# Replacements in a minibinder against an Actinomycetes kinase-domain protein

The target is a phosphoribulokinase/uridine kinase domain-containing protein from Actinomycetes.

Target sequence: MLVTLTGGAGAGKTTLATALAATASRAPVRVFHGDDYYFGTPERGVWMPDEAGVPRLDVGDPRSMDLGRLGHDVDAALTATSVVIVDGLFARRVTLTAPCPRFDVFVDLPADLRLARKIQRKCLRDGFPLDVLLRNYLNHRRTAHEKYVEPVRHDCDLIVDGGAAADVLARRIWTEATGKGLTRHADSGQQPGTAPQPEACAAPDGRQVVRAPRTTAR

Starting binder: NDDDDDELVERLFLLMQSYANLDGDDMDAAHAVRKMRRVIDKYADLMTPEQLREAREMLEEMKRRYEQR

In silico complex, binder last:
């Protein structure tokens, strides 16, 4: 089974991936981080000028990530593990050569909260220059997110609030992923008797946005 | 040819600078250290001793950032 976690930087994808791995009912579990799969050669990827006109790799564009190598590594891991988890800006875009059950999650967080978390991690903790981070965000990263990341929520099986506790989200994801499999198992067109039906439908409290956009966009 | 090799080394430094200067949401310091080390190892024989020293200084700077956490 493949679980993907897609969402903006600072949405909490890596923390949730860790919680999913820790709460998985079956071992072994393998986690892949999209951050490890940007191209490592200067001939590949999409390049853009910075504020000084110096070319830099555009990591906000999915064409700068080696999705082919990521897909190959995920395929290989699925031969040896029950669960593979992929987190990243472009995790939903992973394609496999062999059929396997997959559950795609969009980790949602408002842009202001995602930016605040980035500043805390990258600038306050790691010492990256704040002025560079803000210029990159305002000139490039915000637009790339709206173009390449945000629309993917319509292709995901579940949208979760990245502000919620990661252990709570992880348990919900496992329940929803298992309920999806159980729905196909034996019932005469009913959800499994253990499945919480209101959460899987166009339920109240934000769930309706998940369902409606998926049907209208396709 | 030799002009292609010089251009390749220039672009390798741009690539390493890209890893060092990312805003962190797509590549944090630990991932940047790993990527930069792989670039240096793969292309070291195309670099002069001065270029290799400069590339290793970039790597050590990234390591210091990572270790301050």
């Amino acid at each position: 089974m493949l679980v993907t976690l897609t969402g903006g930087a600072g949405a909490g994808k890596t923390t949730l991936a860790t919680a999913l791995a820790a709460t998985a009912s079956r071992a072994p579990v393998r986690v892949f981080h999209g951050d490890d799969y940007y191209f490592g050669t200067p001939e590949r990827g999409v390049w853009m000028p910075d504020e000084a006109g110096v070319p830099r790799l555009d990591v906000g564009d999915p064409r700068s990530m080696d999705l082919g190598r990521l897909g190959h590594d995920v395929d290989a891991a699925l031969t040896a593990t029950s669960v593979v988890i992929v987190d990243g800006l472009f995790a939903r875009r992973v394609t496999l050569t062999a059929p396997c059950p997959r559950f795609d999650v969009f980790v949602d967080l408002p842009a202001d909260l995602r930016l605040a978390r980035k500043i805390q991690r990258k600038c306050l903790r790691d010492g990256f220059p704040l002025d560079v981070l803000l210029r990159n965000y305002l000139n490039h990263r915000r637009t790339a997110h709206e173009k390449y990341v945000e629309p993917v929520r319509h292709d995901c099986d579940l949208i979760v609030d990245g502000g919620a506790a990661a252990d709570v989200l992880a348990r919900r994801i496992w329940t929803e992923a298992t309920g999806k499999g159980l729905t196909r198992h034996a019932d005469s067109g009913q959800q499994p008797g253990t499945a919480p039906q209101p959460e899987a439908c166009a339920a109240p409290d934000g769930r309706q946005v998940v369902r409606a956009p998926r049907t209208t966009a396709r | 040819n030799d002009d292609d090799d010089d251009e390749l080394v220039e672009r390798l430094f741009l690539l390493m600078q890209s890893y060092a200067n990312l805003d962190g949401d797509d590549m944090d310091a630990a991932h940047a250290v790993r990527k930069m080390r792989r670039v240096i190892d793969k292309y070291a024989d195309l670099m002069t001793p001065e270029q290799l020293r400069e590339a290793r200084e970039m790597l050590e700077e990234m390591k210091r950032r990572y270790e301050q956490r």

All structures and binding effects described here are computed, not measured.

1. Leu15Val/Asp26Thr sends predicted binding far below that of the starting design, our first reference. Binder Leu15, in helix 1, rests against target Gly40, Thr41 and Trp47, while loop residue Asp26 meets target Leu89. The mutant has no reliable placement. Valine may be too short to fill the leucine's place, but either replacement could be responsible.

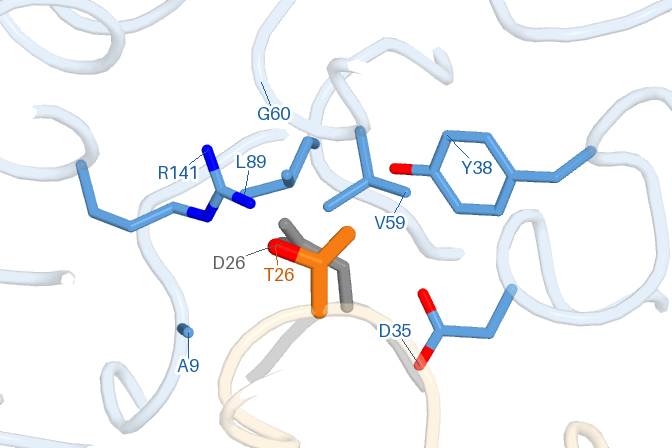
Asp26Thr near target Ala9, Val59 and Leu89, with the old side chain gray, the new one orange and target residues blue. Only one of the repeated predictions is pictured each time, with dashes for its possible hydrogen bonds; the text follows the consensus of the predictions, so the two can differ.

2. With Leu22Met/Asp26Asn, the binder is expected to end up binding worse. Its Leu22, in helix 1, only grazes the target around Val59 and Phe128. Methionine adds flexibility there and asparagine removes a loop charge, but without a dependable pose I cannot say which matters.

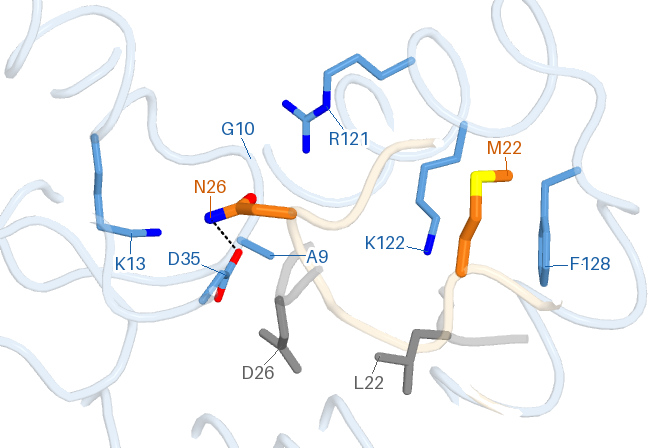
Leu22Met/Asp26Asn with target Ala9, Lys13, Lys122 and Phe128.

3. The Lys35Gln/Arg69Gln mutant is a worse predicted binder than the reference. Binder Lys35, in helix 2, hydrogen-bonds to the backbone of target Tyr38 and lies near target Arg69; the binder's own terminal Arg69 brushes target Arg125 and Asp126. Removing a positive charge beside a target arginine looks helpful, yet no convincing complex emerges.

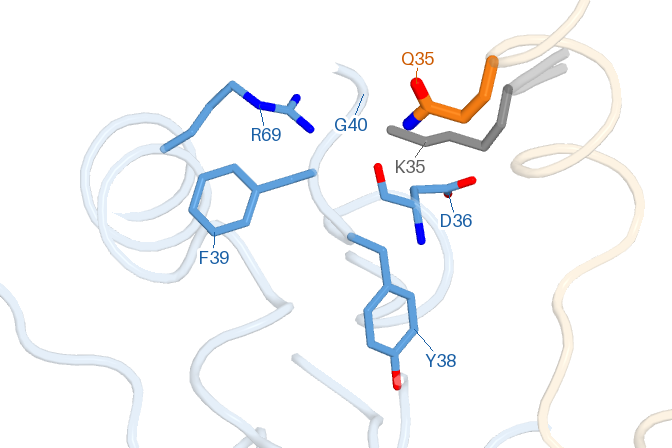
Lys35Gln beside target Asp36, Tyr38 and Arg69.

4. I'd call Asp26Gln a predicted winner, and it becomes the reference. This loop residue leaves target Leu89 and now only skims target Thr15, Arg121 and Arg125. In helix 1, binder Arg11 trades a hydrogen bond to the target's Pro42 backbone for a salt bridge with its Glu43, and binder Ser18 settles against target Leu57. The benefit of the longer, neutral side chain may therefore be indirect.

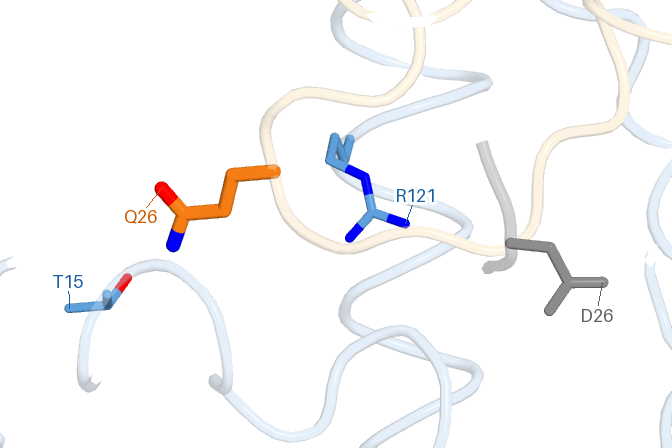
Asp26Gln with target Thr15 and Arg121.

5. Against the target, the Leu15Lys form is predicted to perform far worse than the reference. Leucine nestles among target Gly40, Thr41, Pro42, Trp47 and Leu57, whereas the mutant finds no settled position. Burying a charge in this largely nonpolar patch is probably too costly.

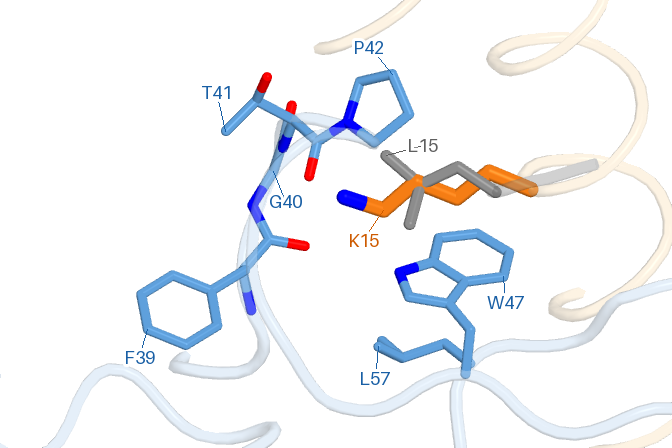
Leu15Lys among target Gly40, Thr41, Trp47 and Leu57.

6. With Lys35Gln alone, computed binding drops steeply. The lysine lies against target Asp36 and Tyr38 and bonds to the latter's backbone. Glutamine could also donate that hydrogen bond, but the mutant's placement is too uncertain to explain the loss.

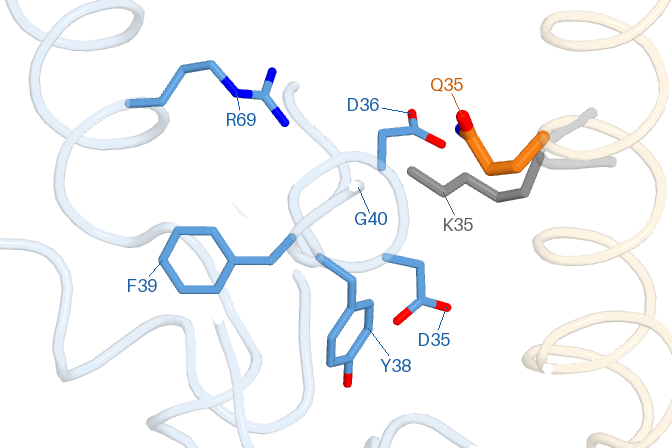
Lys35Gln with target Asp36, Tyr38, Phe39 and Arg69.

7. As for Lys35Gln/Lys42Arg/Arg69Gln, the binder ends up binding better in the prediction, and all three are carried forward. Gln35 keeps the contact with target Asp36 and the bond to Tyr38, Arg42 in helix 2 just reaches target Thr41, and Gln69 has no stable partner. The binder shifts: its Asp25 gains hydrogen bonds to target Lys118 and Asn136, while its Asp23 loses a salt bridge to Lys118. Since Lys35Gln fared badly in earlier settings, the gain seems to depend on the combination.

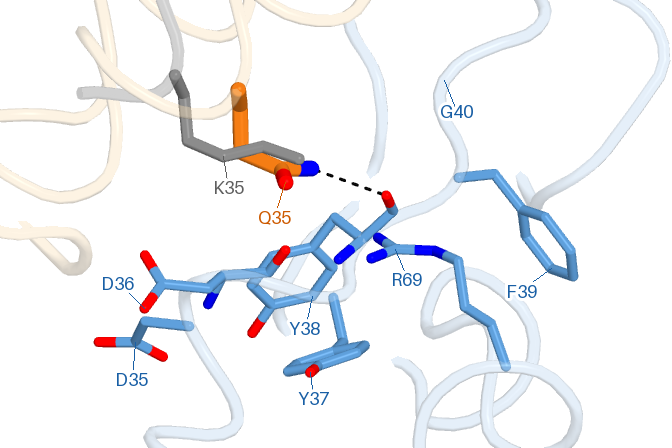
Lys35Gln alongside target Asp36, Tyr37, Tyr38 and Arg69.

8. The Leu15His mutant is modelled as a far worse binder than the new reference. Leucine's fit against target Gly40, Thr41, Trp47 and Leu57 gives way to an ill-defined complex. A flat, polar ring is presumably a poor substitute for an aliphatic side chain here.

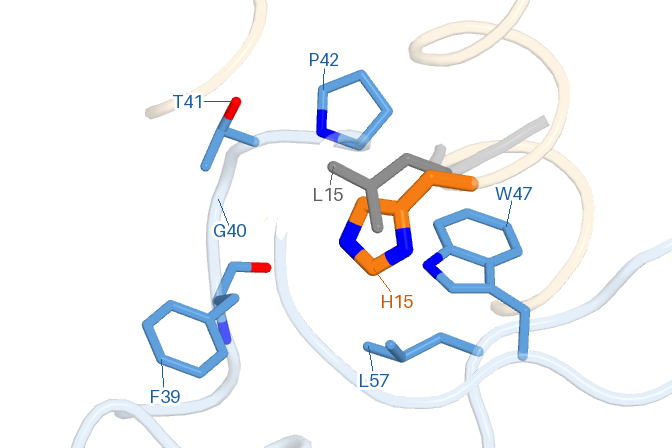
Leu15His among target Gly40, Thr41, Trp47 and Leu57.

9. I'd call Met27Glu/Tyr43His a heavy loser for predicted binding. Binder Met27, in the loop, leans on target Tyr38, and binder Tyr43, in helix 2, touches and hydrogen-bonds to target Thr41. The mutant cannot be placed with confidence. Glutamate may dislike the aromatic neighbour and histidine may fall short of the threonine, but the effects are not separable.

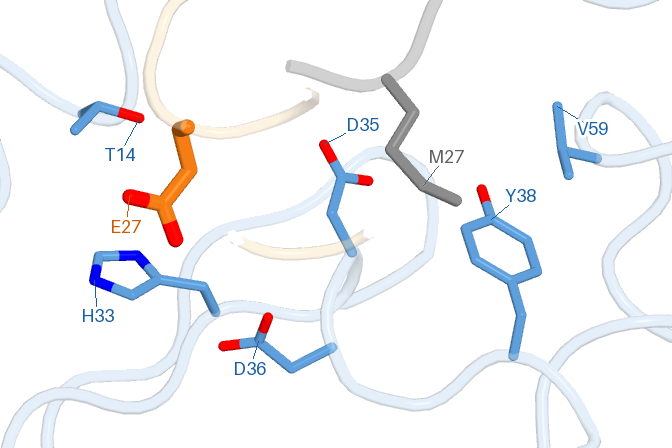
Met27Glu near target Asp35, Asp36, Tyr38 and Val59.

10. The Asp25Tyr/Arg38Tyr form is expected to perform far worse than the reference. Binder Asp25 makes salt bridges with target Lys118 and Arg141 and a hydrogen bond to Asn136; binder Arg38, in helix 2, sits against target Arg69 despite their like charges. Two charged residues become bulky aromatics at once, and there is no trustworthy pose from which to assign blame.

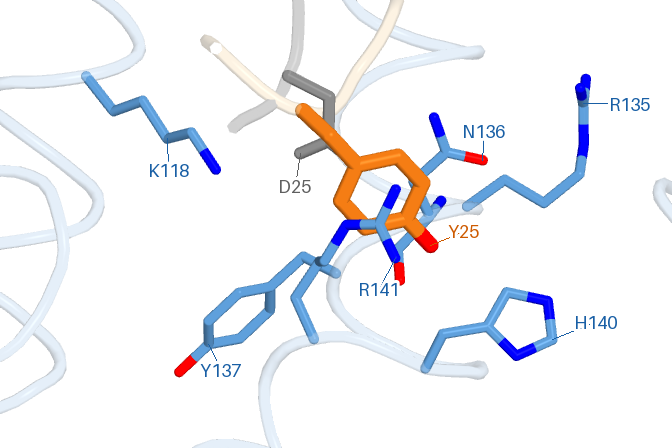
Asp25Tyr with target Lys118, Asn136 and Arg141.

11. On making Leu15Gln, predicted binding goes down sharply. Glutamine is roughly leucine's size, yet no clear binding mode survives. That suggests the patch by target Trp47 and Leu57 needs nonpolar character as well as bulk.

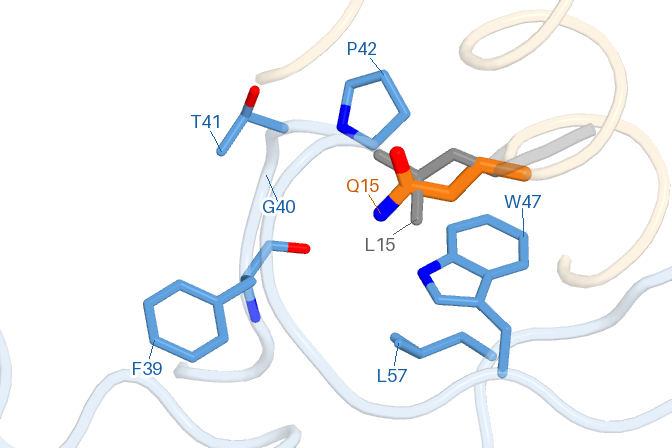
Leu15Gln among target Gly40, Thr41, Trp47 and Leu57.

12. With Asp23Ser/His31Ser, the binder ends up with better computed binding, and this mutant becomes the reference. Loop position 23 gives up its backbone hydrogen bond to target Lys122. In helix 2, Ser31 loses the histidine's contact with target His33 but still touches Asp35 and bonds to Asp36. Binder Met27 gains contact with target Val59, and binder Asp28 exchanges a salt bridge to target Arg121 for a backbone hydrogen bond to target Asp35. The smaller side chains may let the loop reseat.

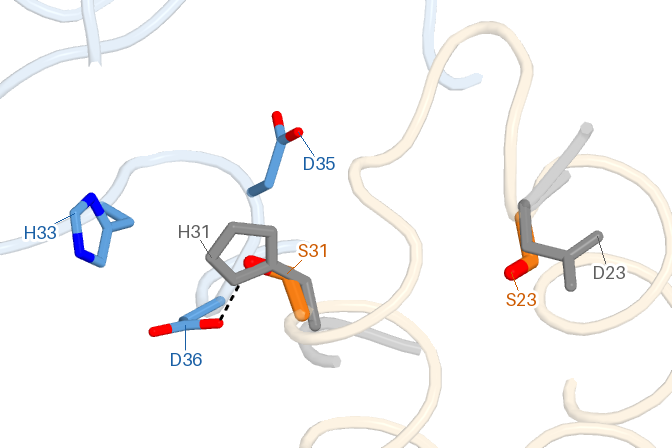
Asp23Ser/His31Ser with target His33, Asp35 and Asp36.

13. The Asp25Thr/Arg38Lys mutant is a far worse predicted binder than the reference. Asp25 has a salt bridge to target Lys118, a hydrogen bond to Asn136 and contact with Phe128, whereas threonine hardly reaches target Lys118 and Lys122. Binder Lys38 leaves a positive charge near target Arg69, as before. I suspect the lost loop contacts, though the pair does not isolate them.

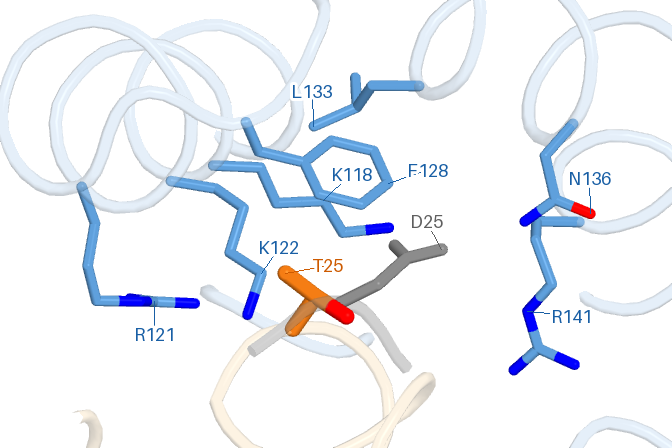
Asp25Thr near target Lys118, Lys122, Phe128 and Asn136.

14. I'd call Tyr19Phe a loser for predicted binding, by a wide margin. Binder Tyr19, in helix 1, hydrogen-bonds to the backbone of target Phe39. Removing just the hydroxyl leaves no well-defined complex, which points to that bond as an anchor.

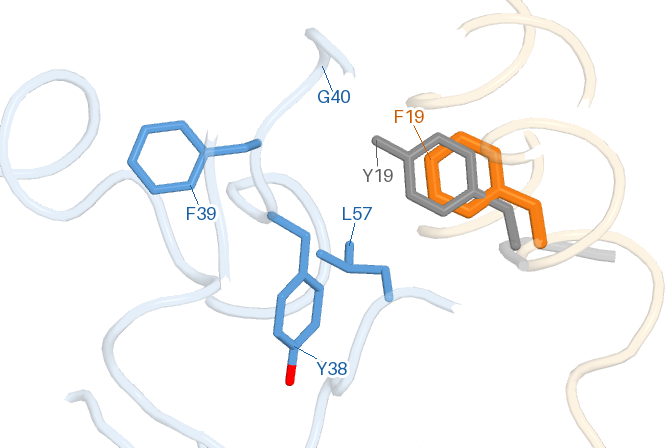
Tyr19Phe beside target Tyr38, Phe39, Gly40 and Leu57.

15. Against the target, the Leu14Tyr/Asp25Tyr form is predicted to perform better than the reference, and takes its place. In helix 1, Tyr14 keeps the contact with target Pro55 and adds Val54. Tyr25 gives up the salt bridge and the contact with target Phe128, but retains the bond to Asn136 and lies against Lys118, Lys122, Leu133 and Arg141. The backbones of binder Ala20 and Asn21 now bond to target Lys122, and binder Arg38 to the target's Asp36 backbone, while binder Gln26 leaves target Val59. Broader packing plausibly explains the gain. The earlier loss with Tyr25 may thus reflect Arg38Tyr or the different background.

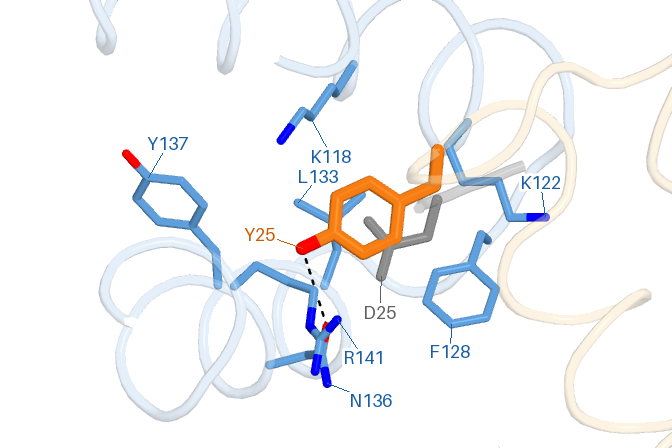
Asp25Tyr among target Lys118, Lys122, Leu133, Asn136 and Arg141.

16. For Asn21Asp/Ser23Ala, modelled binding falls a long way. Binder Asn21, late in helix 1, and Ser23, in the loop, both hold target Lys122 through their backbones in the current reference. The new residues could in principle do the same, so these contacts do not explain why the mutant lacks a credible pose.

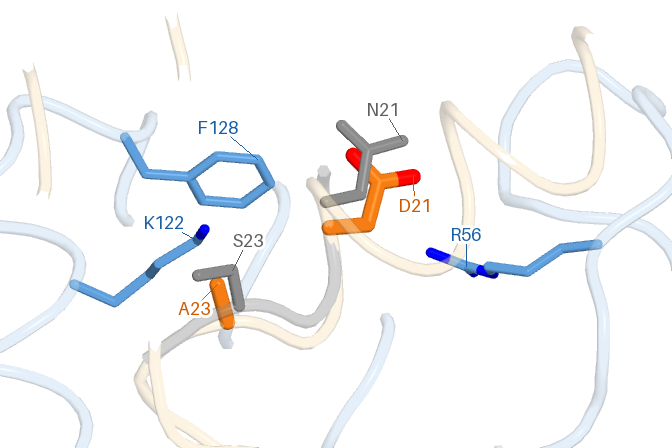
Asn21Asp/Ser23Ala with target Arg56, Lys122 and Phe128.

17. As for Leu12Val/Ser23Ala/Tyr25Asp, the binder is expected to end up binding far worse, and its placement is uncertain. Valine shortens a helix 1 side chain that rests on target Pro42, alanine removes a loop hydroxyl, and aspartate takes away the ring lying against target Lys118 and Leu133. Earlier references tolerated Asp25, and Ser23Ala also appears in the preceding loss, but none of the three is tested alone.

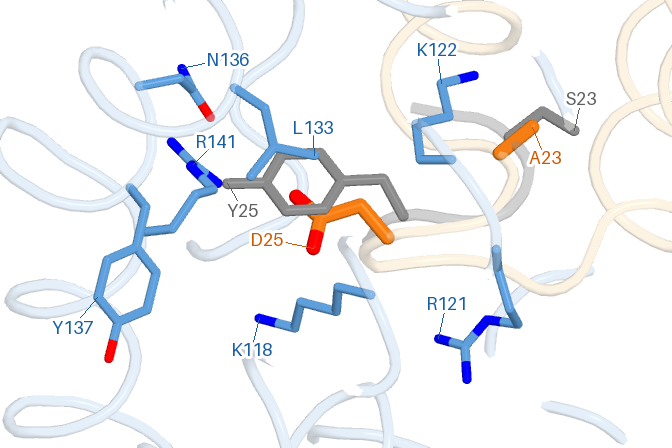
Ser23Ala/Tyr25Asp near target Lys118, Lys122, Leu133 and Arg141.

The best design is mutant 15, with a confidently modelled interface and far better predicted binding than the start. It carries Leu14Tyr/Asp23Ser/Asp25Tyr/Asp26Gln/His31Ser/Lys35Gln/Lys42Arg/Arg69Gln.

Final binder: NDDDDDELVERLFYLMQSYANLSGYQMDAASAVRQMRRVIDRYADLMTPEQLREAREMLEEMKRRYEQQ

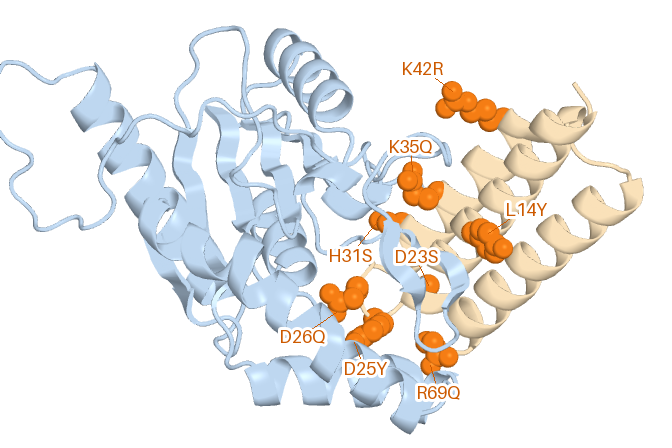
The whole final complex, with the target pale blue, the binder pale orange and side chains that differ from the start as orange spheres.

For this target, the predictions favor two anchors on binder helix 1: leucine at 15, against target Trp47 and Leu57, and tyrosine at 19, bonded to the target's Phe39 backbone. These have the cleanest evidence, since a polar or charged residue at 15, or phenylalanine at 19, is enough to cause a large predicted loss. Around them, binder Leu8 and Leu12 cover target Pro42, Arg11 pairs with target Glu43, and Tyr14 spans target Val54 and Pro55.

In the binder's loop, they favor glutamine at 26 and a residue at 25 that engages both target Lys118 and Asn136, as aspartate and tyrosine do and threonine does not. The best model also has binder residues 20, 21 and 23 offering their backbones to target Lys122, and nonpolar Met27 against target Tyr38 and Val59. Alanine at 23 and acidic residues at 21 or 27 deserve caution, although each appears only alongside other replacements.

On helix 2, the favored design presents hydrogen-bonding side chains: Ser31 and positively charged Arg34 to target Asp36, Gln35 to the target's Tyr38 backbone, and Tyr43 to target Thr41. Gln35 and Tyr25 each occur in both predicted gains and predicted losses, so they are best carried over together with the replacements that accompany them here.